# Mutating a nanobody against TusB

The target is the sulfurtransferase complex subunit TusB from Candidatus Desantisbacteria: MALYLVDKPNGEIAASVSAMDSDAKVVLIKDGVYLNPSTMHGKVYAMEDDVHARGLKDRLAGKAESIGYPQLVDLIVGNKVVNLA

The starting binder is a nanobody of 123 residues: DVQLVESGGGLVQAGGSLRLSCAASGFTGSDYIEYWGRQAPGKGREWVSGILSRNGETYYASSVKGRFTISRDNAKNTLYLQMNNLKPEDTALYYCATFDLDLSPYRPDNGYWGQGTQVTVSS

Modelled complex:
Amino acid sequence: MALYLVDKPNGEIAASVSAMDSDAKVVLIKDGVYLNPSTMHGKVYAMEDDVHARGLKDRLAGKAESIGYPQLVDLIVGNKVVNLA
Amino acid sequence: DVQLVESGGGLVQAGGSLRLSCAASGFTGSDYIEYWGRQAPGKGREWVSGILSRNGETYYASSVKGRFTISRDNAKNTLYLQMNNLKPEDTALYYCATFDLDLSPYRPDNGYWGQGTQVTVSS
Repeated sequence: MALYLVDKPNGEIAASVSAMDSDAKVVLIKDGVYLNPSTMHGKVYAMEDDVHARGLKDRLAGKAESIGYPQLVDLIVGNKVVNLA
Repeated sequence: DVQLVESGGGLVQAGGSLRLSCAASGFTGSDYIEYWGRQAPGKGREWVSGILSRNGETYYASSVKGRFTISRDNAKNTLYLQMNNLKPEDTALYYCATFDLDLSPYRPDNGYWGQGTQVTVSS
């Protein structure tokens, strides 16, 4: 099962790669939090610090699970990581 | 190349203390996570404690909070784990690891970890 890290608003690439994995997990970090989670397959997470810094809490509410760094480390340890820089 | 070398493990009585060190070399990132993980015999890996490069914020697994303290000596490029009030269930291979959050340029692997140092806590 793959974990996709997305740090830029390149939604087409993230959507394409995650579509090949029905159990995909996507983590939006940095500027990746500007992406619309509805365009992605699988479970979508967003780093809460990055969301807060950009004022995007309301935009992402109910669309992506907000996580902290402990949760991010759990995901990194538990999955094959694919960065989508 | 990134190298992480752990030291400071050993055999200790329950209630005792150990200080683990992780000497890092070859890493040049500016935005990364450093953490200690552990793996007990017949169990999966779990994270224990971490520190963020960007702001120095620390975090701990609930099983070790209040007993373990992570710290970093930037001048020596060394990560530490102070382990107090050790319990038999803390027995594991302890490893340090980094994960580079700077995803550009693309690399197939953003994570690095050492070979680990054994900690054995006798009752």

The site on the target includes a helix carrying Tyr69, Pro70, Val73, Asp74, Ile76 and Val77, strands carrying Leu5, Ile29, Val81 and Asn83, and the loop residues Asp7, Lys30 and Ala85. The binder's CDR1 and CDR2 loops and its framework Trp47 meet the helix, while CDR3 reaches the strands. Numbering runs sequentially along each chain and follows no antibody scheme.

All structures and outcomes here are computed predictions, untested by experiment. Each step mutates the current lead, meaning the best binder so far.

1. Does L101V favour or disfavour binding? It is predicted to disfavour it strongly. Leu101 in CDR3 hydrogen bonds through its backbone to target Lys30, and with valine the binder cannot be placed reliably. Valine has the same backbone atoms, so its branching near the main chain may be disturbing the loop.

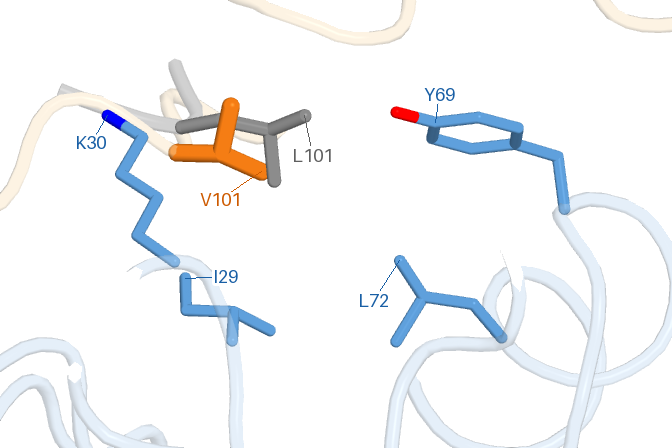
L101V beside target Ile29, Lys30, Tyr69 and Leu72, with the old side chain gray, the new one orange and target residues blue. Only one of the repeated predictions is pictured each time, with dashes for its possible hydrogen bonds; the text counts only contacts that most of the models share.

2. Would Y59H tighten or loosen the grip on the target? Loosen it, by prediction. Tyr59 in CDR2 rests against target Tyr69 and Pro70, whereas the histidine variant has no dependable binding position. A smaller, more polar ring probably covers this end of the helix less well.

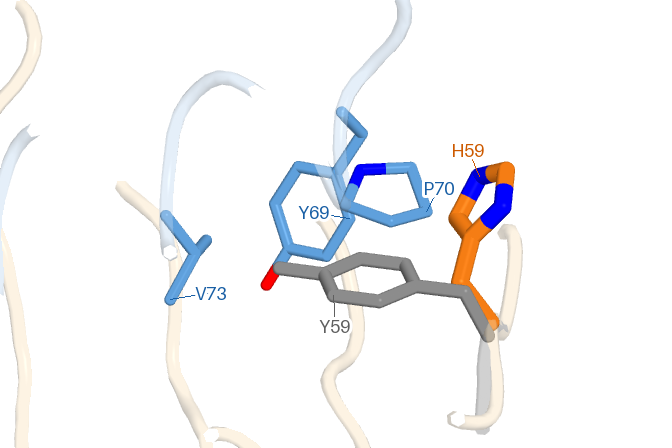
Y59H with target Tyr69, Pro70 and Val73.

3. Will R54K with N110S let the binder engage the target more strongly? Yes, modelled binding is stronger, and this becomes the current lead. Arg54 in CDR2 forms a salt bridge with target Asp50 and a hydrogen bond to target Tyr69, while lysine finds no lasting partner. In CDR3, Asn110 hydrogen bonds to target Asn83, which serine only grazes. Binder Ser104 also loses its bond to target Lys8. These losses do not explain the gain, and neither mutation can be credited alone.

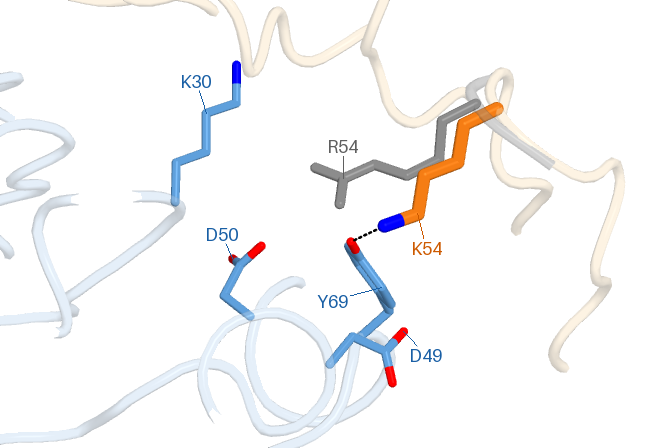
R54K with target Lys30, Asp49, Asp50 and Tyr69.

4. Is D102T a gain, a loss or neutral for binding? A predicted loss. Asp102 in CDR3 forms a salt bridge with target Lys30, which the uncharged threonine hardly reaches. A negative charge seems useful opposite this lysine.

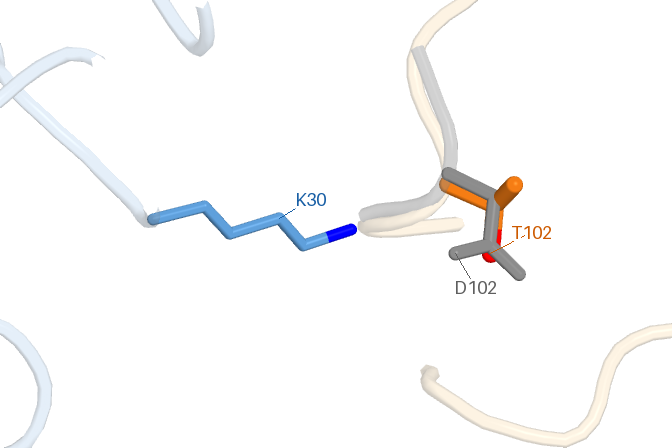
D102T with target Lys30.

5. What is the binding verdict on Y35L? Indifferent: no real change is computed, and the lead keeps tyrosine. Tyr35 in CDR1 lies against target Val73 and Val77, and leucine only brushes them. Close packing here may be dispensable if the replacement is still sizeable and hydrophobic.

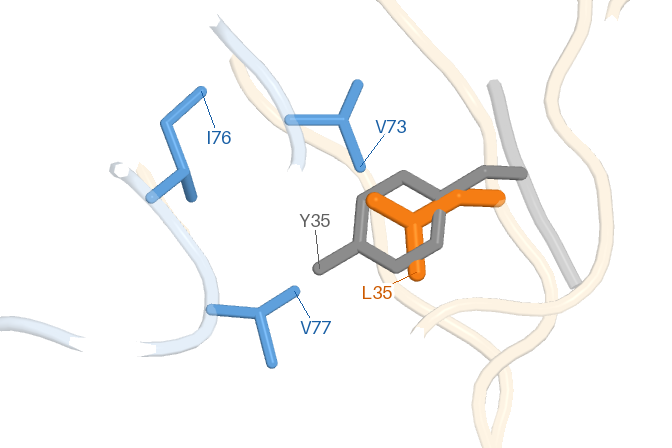
Y35L with target Val73, Ile76 and Val77.

6. Does Y106D favour or disfavour binding? It is predicted to favour it, and it joins the current lead. Neither residue at this CDR3 position holds a stable contact with the target. Elsewhere, binder Lys54 gains a salt bridge to target Asp49. The benefit appears indirect, and the contacts do not establish its cause.

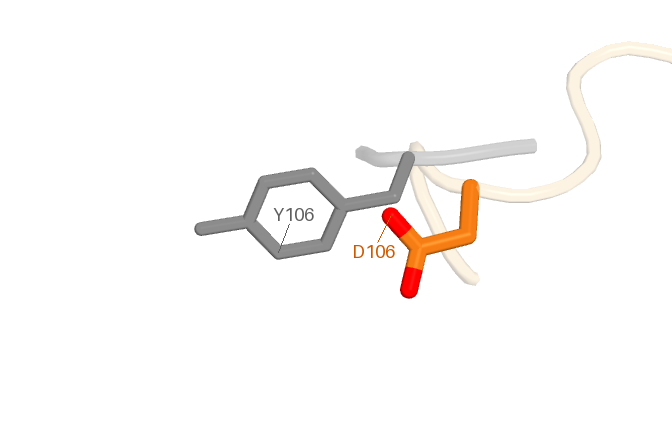
Y106D, with no target residue near enough to draw.

7. Would K54R with L103G tighten or loosen the grip? The pair is expected to loosen it greatly. In the lead, Lys54 contacts target Asp49 and Tyr69, and Leu103 in CDR3 nestles among target Leu5, Asp7, Ile29 and Asn83. The variant yields no trustworthy complex. Glycine removes that packing and makes the loop more flexible, a plausible cause, though the mutations are not tested separately.

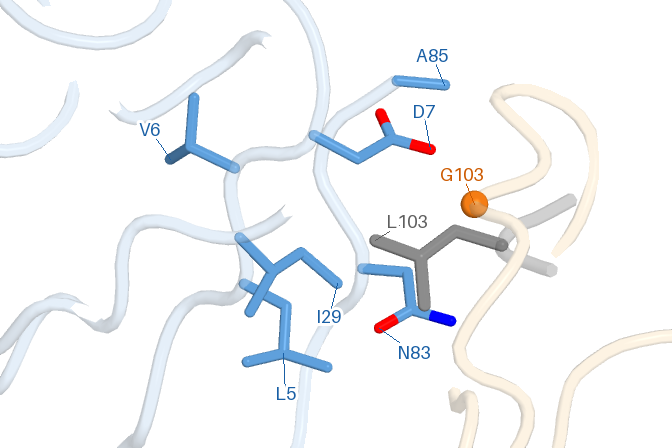
L103G with target Leu5, Val6, Asp7, Ile29, Asn83 and Ala85.

8. Will L52N let the binder engage more strongly? No, far less strongly, as modelled. Leu52 in CDR2 leans on target Tyr69. Asparagine keeps that contact and adds a hydrogen bond, while binder Ile33 and Leu101 gain packing on target Leu72 and Tyr69 respectively. Binder Lys54 loses its hold on target Asp49 and Tyr69. The new bond may not repay the cost of taking a polar amide out of water.

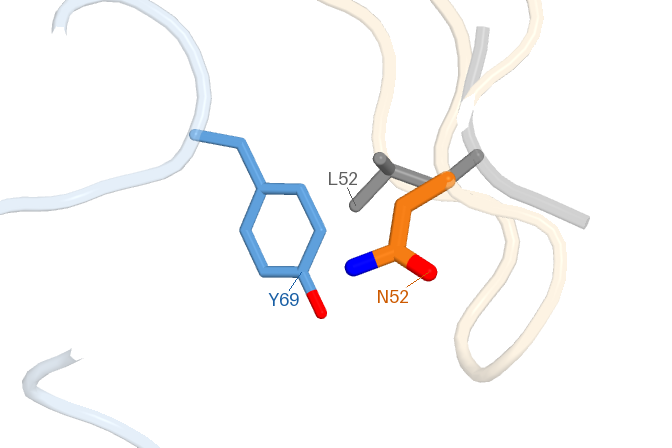
L52N with target Tyr69.

9. Is Y35R a gain, a loss or neutral? A large predicted loss. Tyrosine covers target Val73 and Val77, but with arginine the binder finds no convincing placement. These valines offer nothing to balance a charge, which may be why leucine is tolerated and arginine is not.

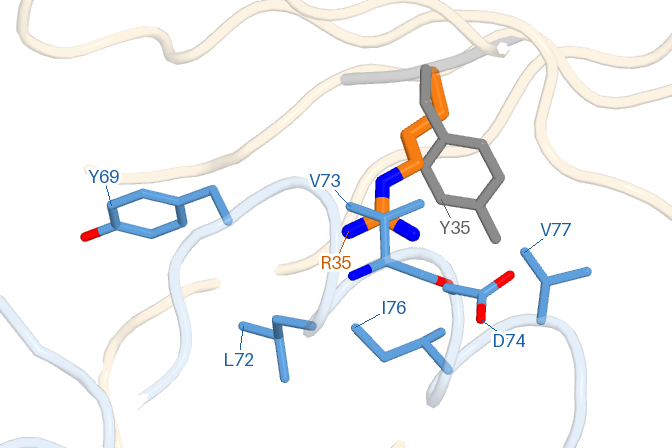
Y35R laid onto the earlier design's pose, with target Tyr69, Leu72, Val73, Asp74, Ile76 and Val77.

10. What is the verdict on K54R with L103I? Unfavourable: computed binding is much weaker. Arginine pairs with target Asp50 in place of Asp49 and keeps the hydrogen bond to Tyr69. Isoleucine still meets target Leu5 and Asp7 but trades Ile29 and Asn83 for Leu84. Among other shifts, binder Phe99 leaves target Leu5 and Val81, and binder Glu57 nears the like-charged target Asp49. Leucine's shape may matter, although arginine could share the blame, as in step 7.

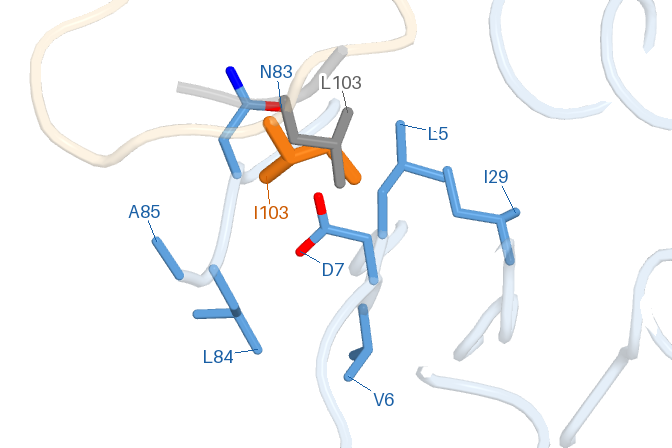
L103I with target Leu5, Val6, Asp7, Ile29, Asn83, Leu84 and Ala85.

11. Does Y35N with S110T favour or disfavour binding? It strongly disfavours it in the prediction. The lead's Tyr35 covers target Val73 and Val77, and its Ser110 now hydrogen bonds to target Asn83. The variant's position is too uncertain to assign contacts. A small polar residue probably suits the valines poorly, but threonine may also contribute.

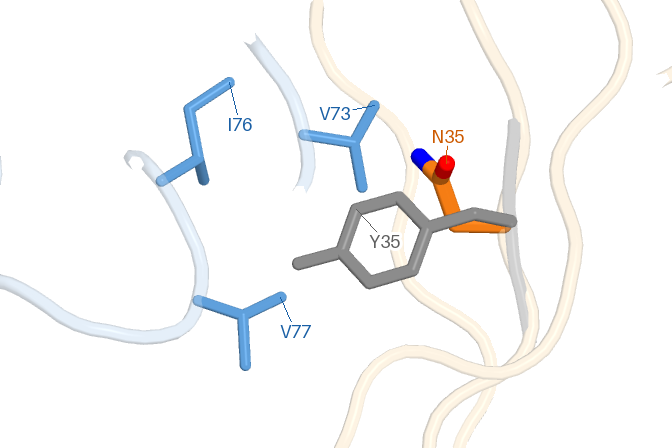
Y35N laid onto the earlier design's pose, with target Val73, Ile76 and Val77.

12. Would S104N with D106S tighten or loosen the grip? The modelled grip loosens. The backbone of Ser104 in CDR3 hydrogen bonds to target Asn83, whereas asparagine only skims Asn83 and Ala85. Binder position 106 still has no stable partner. Binder Leu103 gains contact with target Ala85, and binder Lys54 loses its salt bridge. The lost backbone bond may matter, but the two mutations' effects cannot be separated.

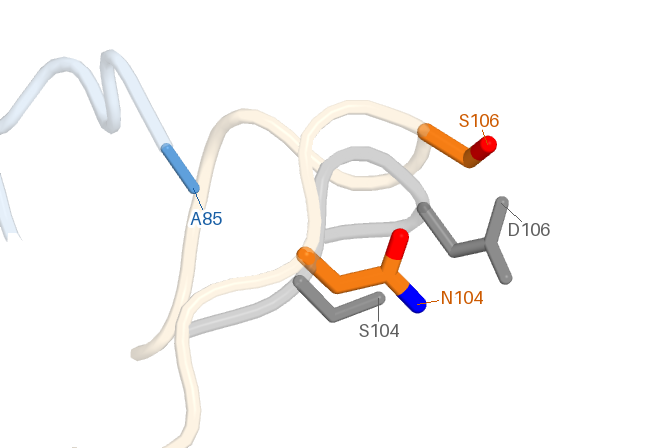
S104N and D106S with target Ala85.

13. Will S110Y let the binder engage more strongly? No, predicted binding is far weaker. Serine's hydrogen bond to target Asn83 gives way to ring packing against target Val81. Binder Phe99 loses target Leu5, and binder Lys54 loses its salt bridge and its packing on target Tyr69. The bulky ring seems to unsettle the wider interface.

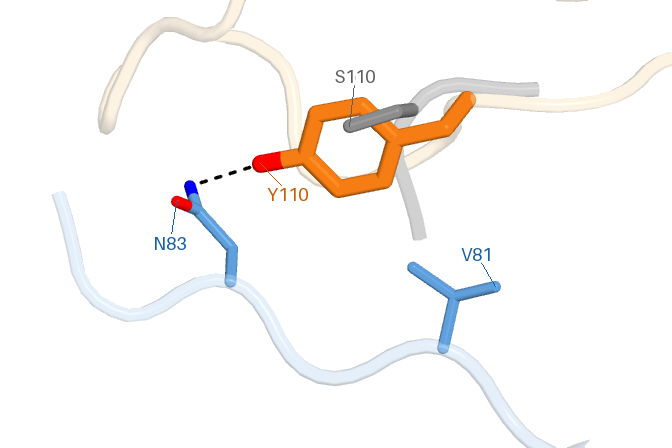
S110Y with target Val81 and Asn83.

14. Is L52V a gain, a loss or neutral? A predicted gain, and it joins the current lead. Valine sits against target Tyr69 as leucine does, while binder Lys54 loses its contacts with target Asp49 and Tyr69. The contacts leave the gain unexplained. Still, step 8 loses the same Lys54 contacts, which suggests that they are dispensable and that asparagine's polarity is the trouble there.

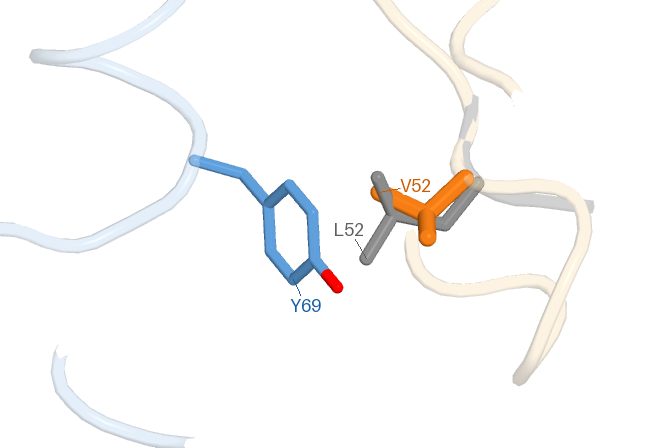
L52V with target Tyr69.

15. What is the verdict on D109I? Unfavourable: much weaker binding is expected. Asp109 in CDR3 only grazes target Val81 and Asn83, and isoleucine makes no lasting contact. However, binder Ser104 and Pro108 lose backbone hydrogen bonds to target Asn83, so aspartate may help hold the loop in shape.

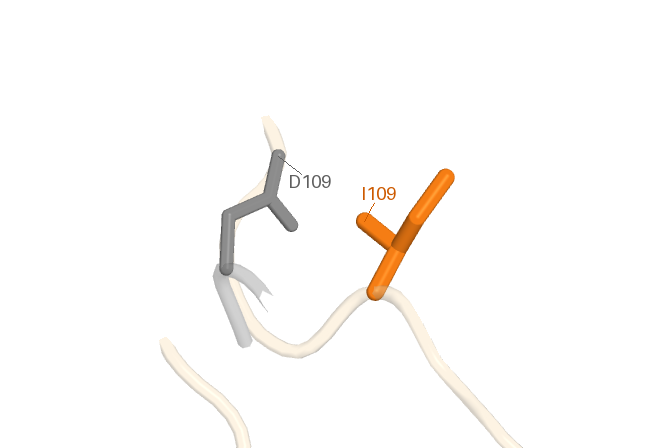
D109I with the old binder laid onto the new pose and no target residue near enough to draw.

16. Does P108L favour or disfavour binding? It is computed to disfavour it heavily. Pro108 in CDR3 hydrogen bonds through its backbone to target Asn83, including to that residue's main chain. Leucine has only glancing contact with target Val81 and Asn83. Proline's rigid ring probably helps set the loop against this strand.

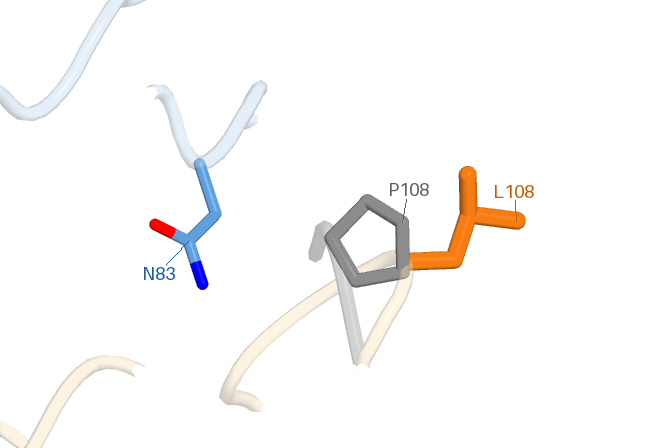
P108L with target Asn83.

17. Would F99M tighten or loosen the grip? Loosen it sharply, by prediction. Phe99 in CDR3 spans target Leu5, Ile76 and Val81, and methionine reaches only Ile76 and Val81. A broad, rigid ring seems to fill this hydrophobic patch between helix and strands better than a flexible chain.

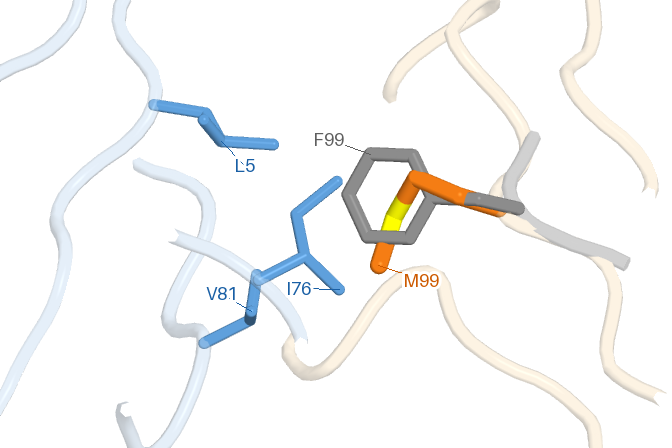
F99M with target Leu5, Ile76 and Val81.

18. Will S110E let the binder engage more strongly? No, less strongly, as modelled. Glutamate lies against target Val81 and gives up serine's bond to target Asn83, and binder Arg107 and Pro108 lose their backbone bonds to that residue too. New packing by binder Trp47 and Asp109, on target Val77 and Val82 respectively, apparently fails to compensate.

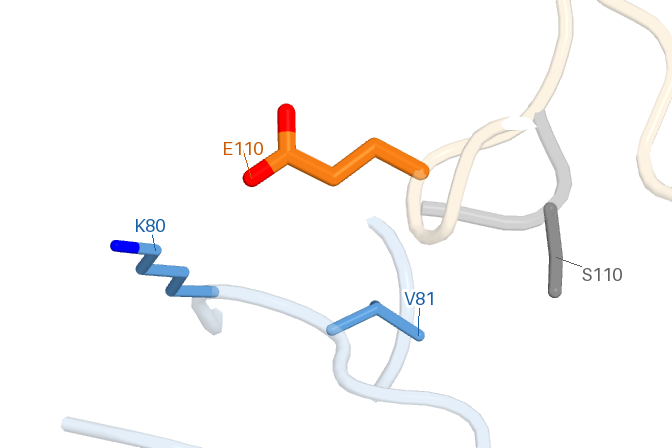
S110E with target Lys80 and Val81, the old binder laid onto the new pose.

19. Is P108Y a gain, a loss or neutral? A large predicted loss. Tyrosine keeps proline's backbone hydrogen bonds to target Asn83, so the contacts do not account for it. Since leucine also fares badly, proline's restraint on the loop may be what counts.

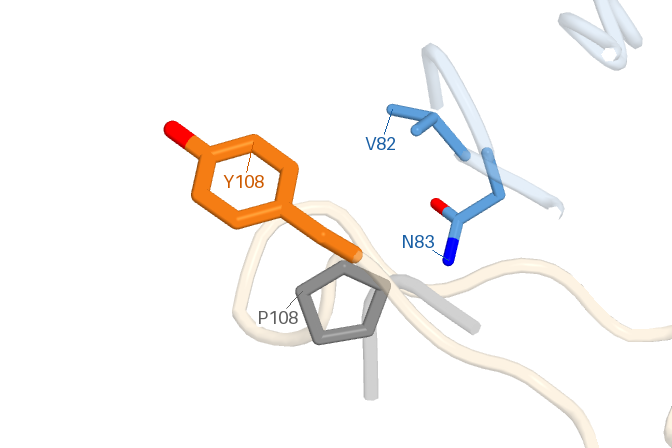
P108Y with target Val82 and Asn83.

The best design carries L52V, R54K, Y106D and N110S. It is predicted to bind far better than the start, with a confidently modelled interface. Its sequence is: DVQLVESGGGLVQAGGSLRLSCAASGFTGSDYIEYWGRQAPGKGREWVSGIVSKNGETYYASSVKGRFTISRDNAKNTLYLQMNNLKPEDTALYYCATFDLDLSPDRPDSGYWGQGTQVTVSS

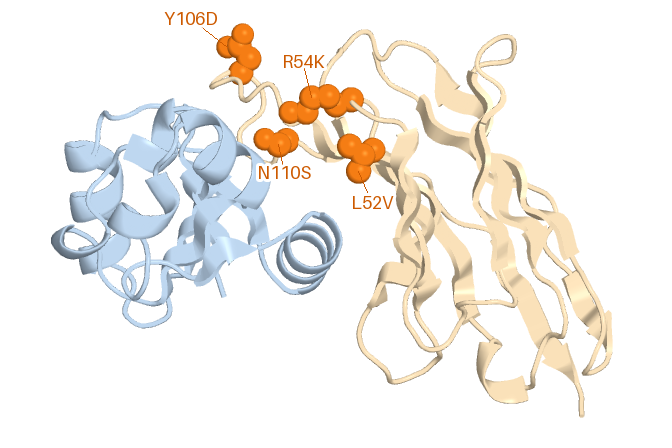
The whole final complex, with the target pale blue, the binder pale orange and the side chains that differ from the start as orange spheres.

Against the target's helix, the predictions favour hydrophobic and aromatic cover. Binder position 52 does best with a compact valine against target Tyr69, position 59 prefers tyrosine to histidine, and position 35 accepts tyrosine or leucine opposite target Val73 and Val77. Binder Ile33 and Trp47 also cover the helix but are never varied.

Against the strands, the predictions favour the ring of binder Phe99 and probably Leu103, which is only changed in pairs. They also favour a CDR3 that presents its backbone to target Asn83, with Pro108, Asp109 and a small, hydrogen-bonding Ser110. Target Lys30 is well served by binder Asp102 and the backbone of Leu101, alongside the untested Asp31.

The changes to avoid, by these predictions, are charged or small polar side chains against the helix's hydrophobic face, larger residues at binder position 110, and mutations likely to reshape CDR3, even where the side chain itself hardly meets the target.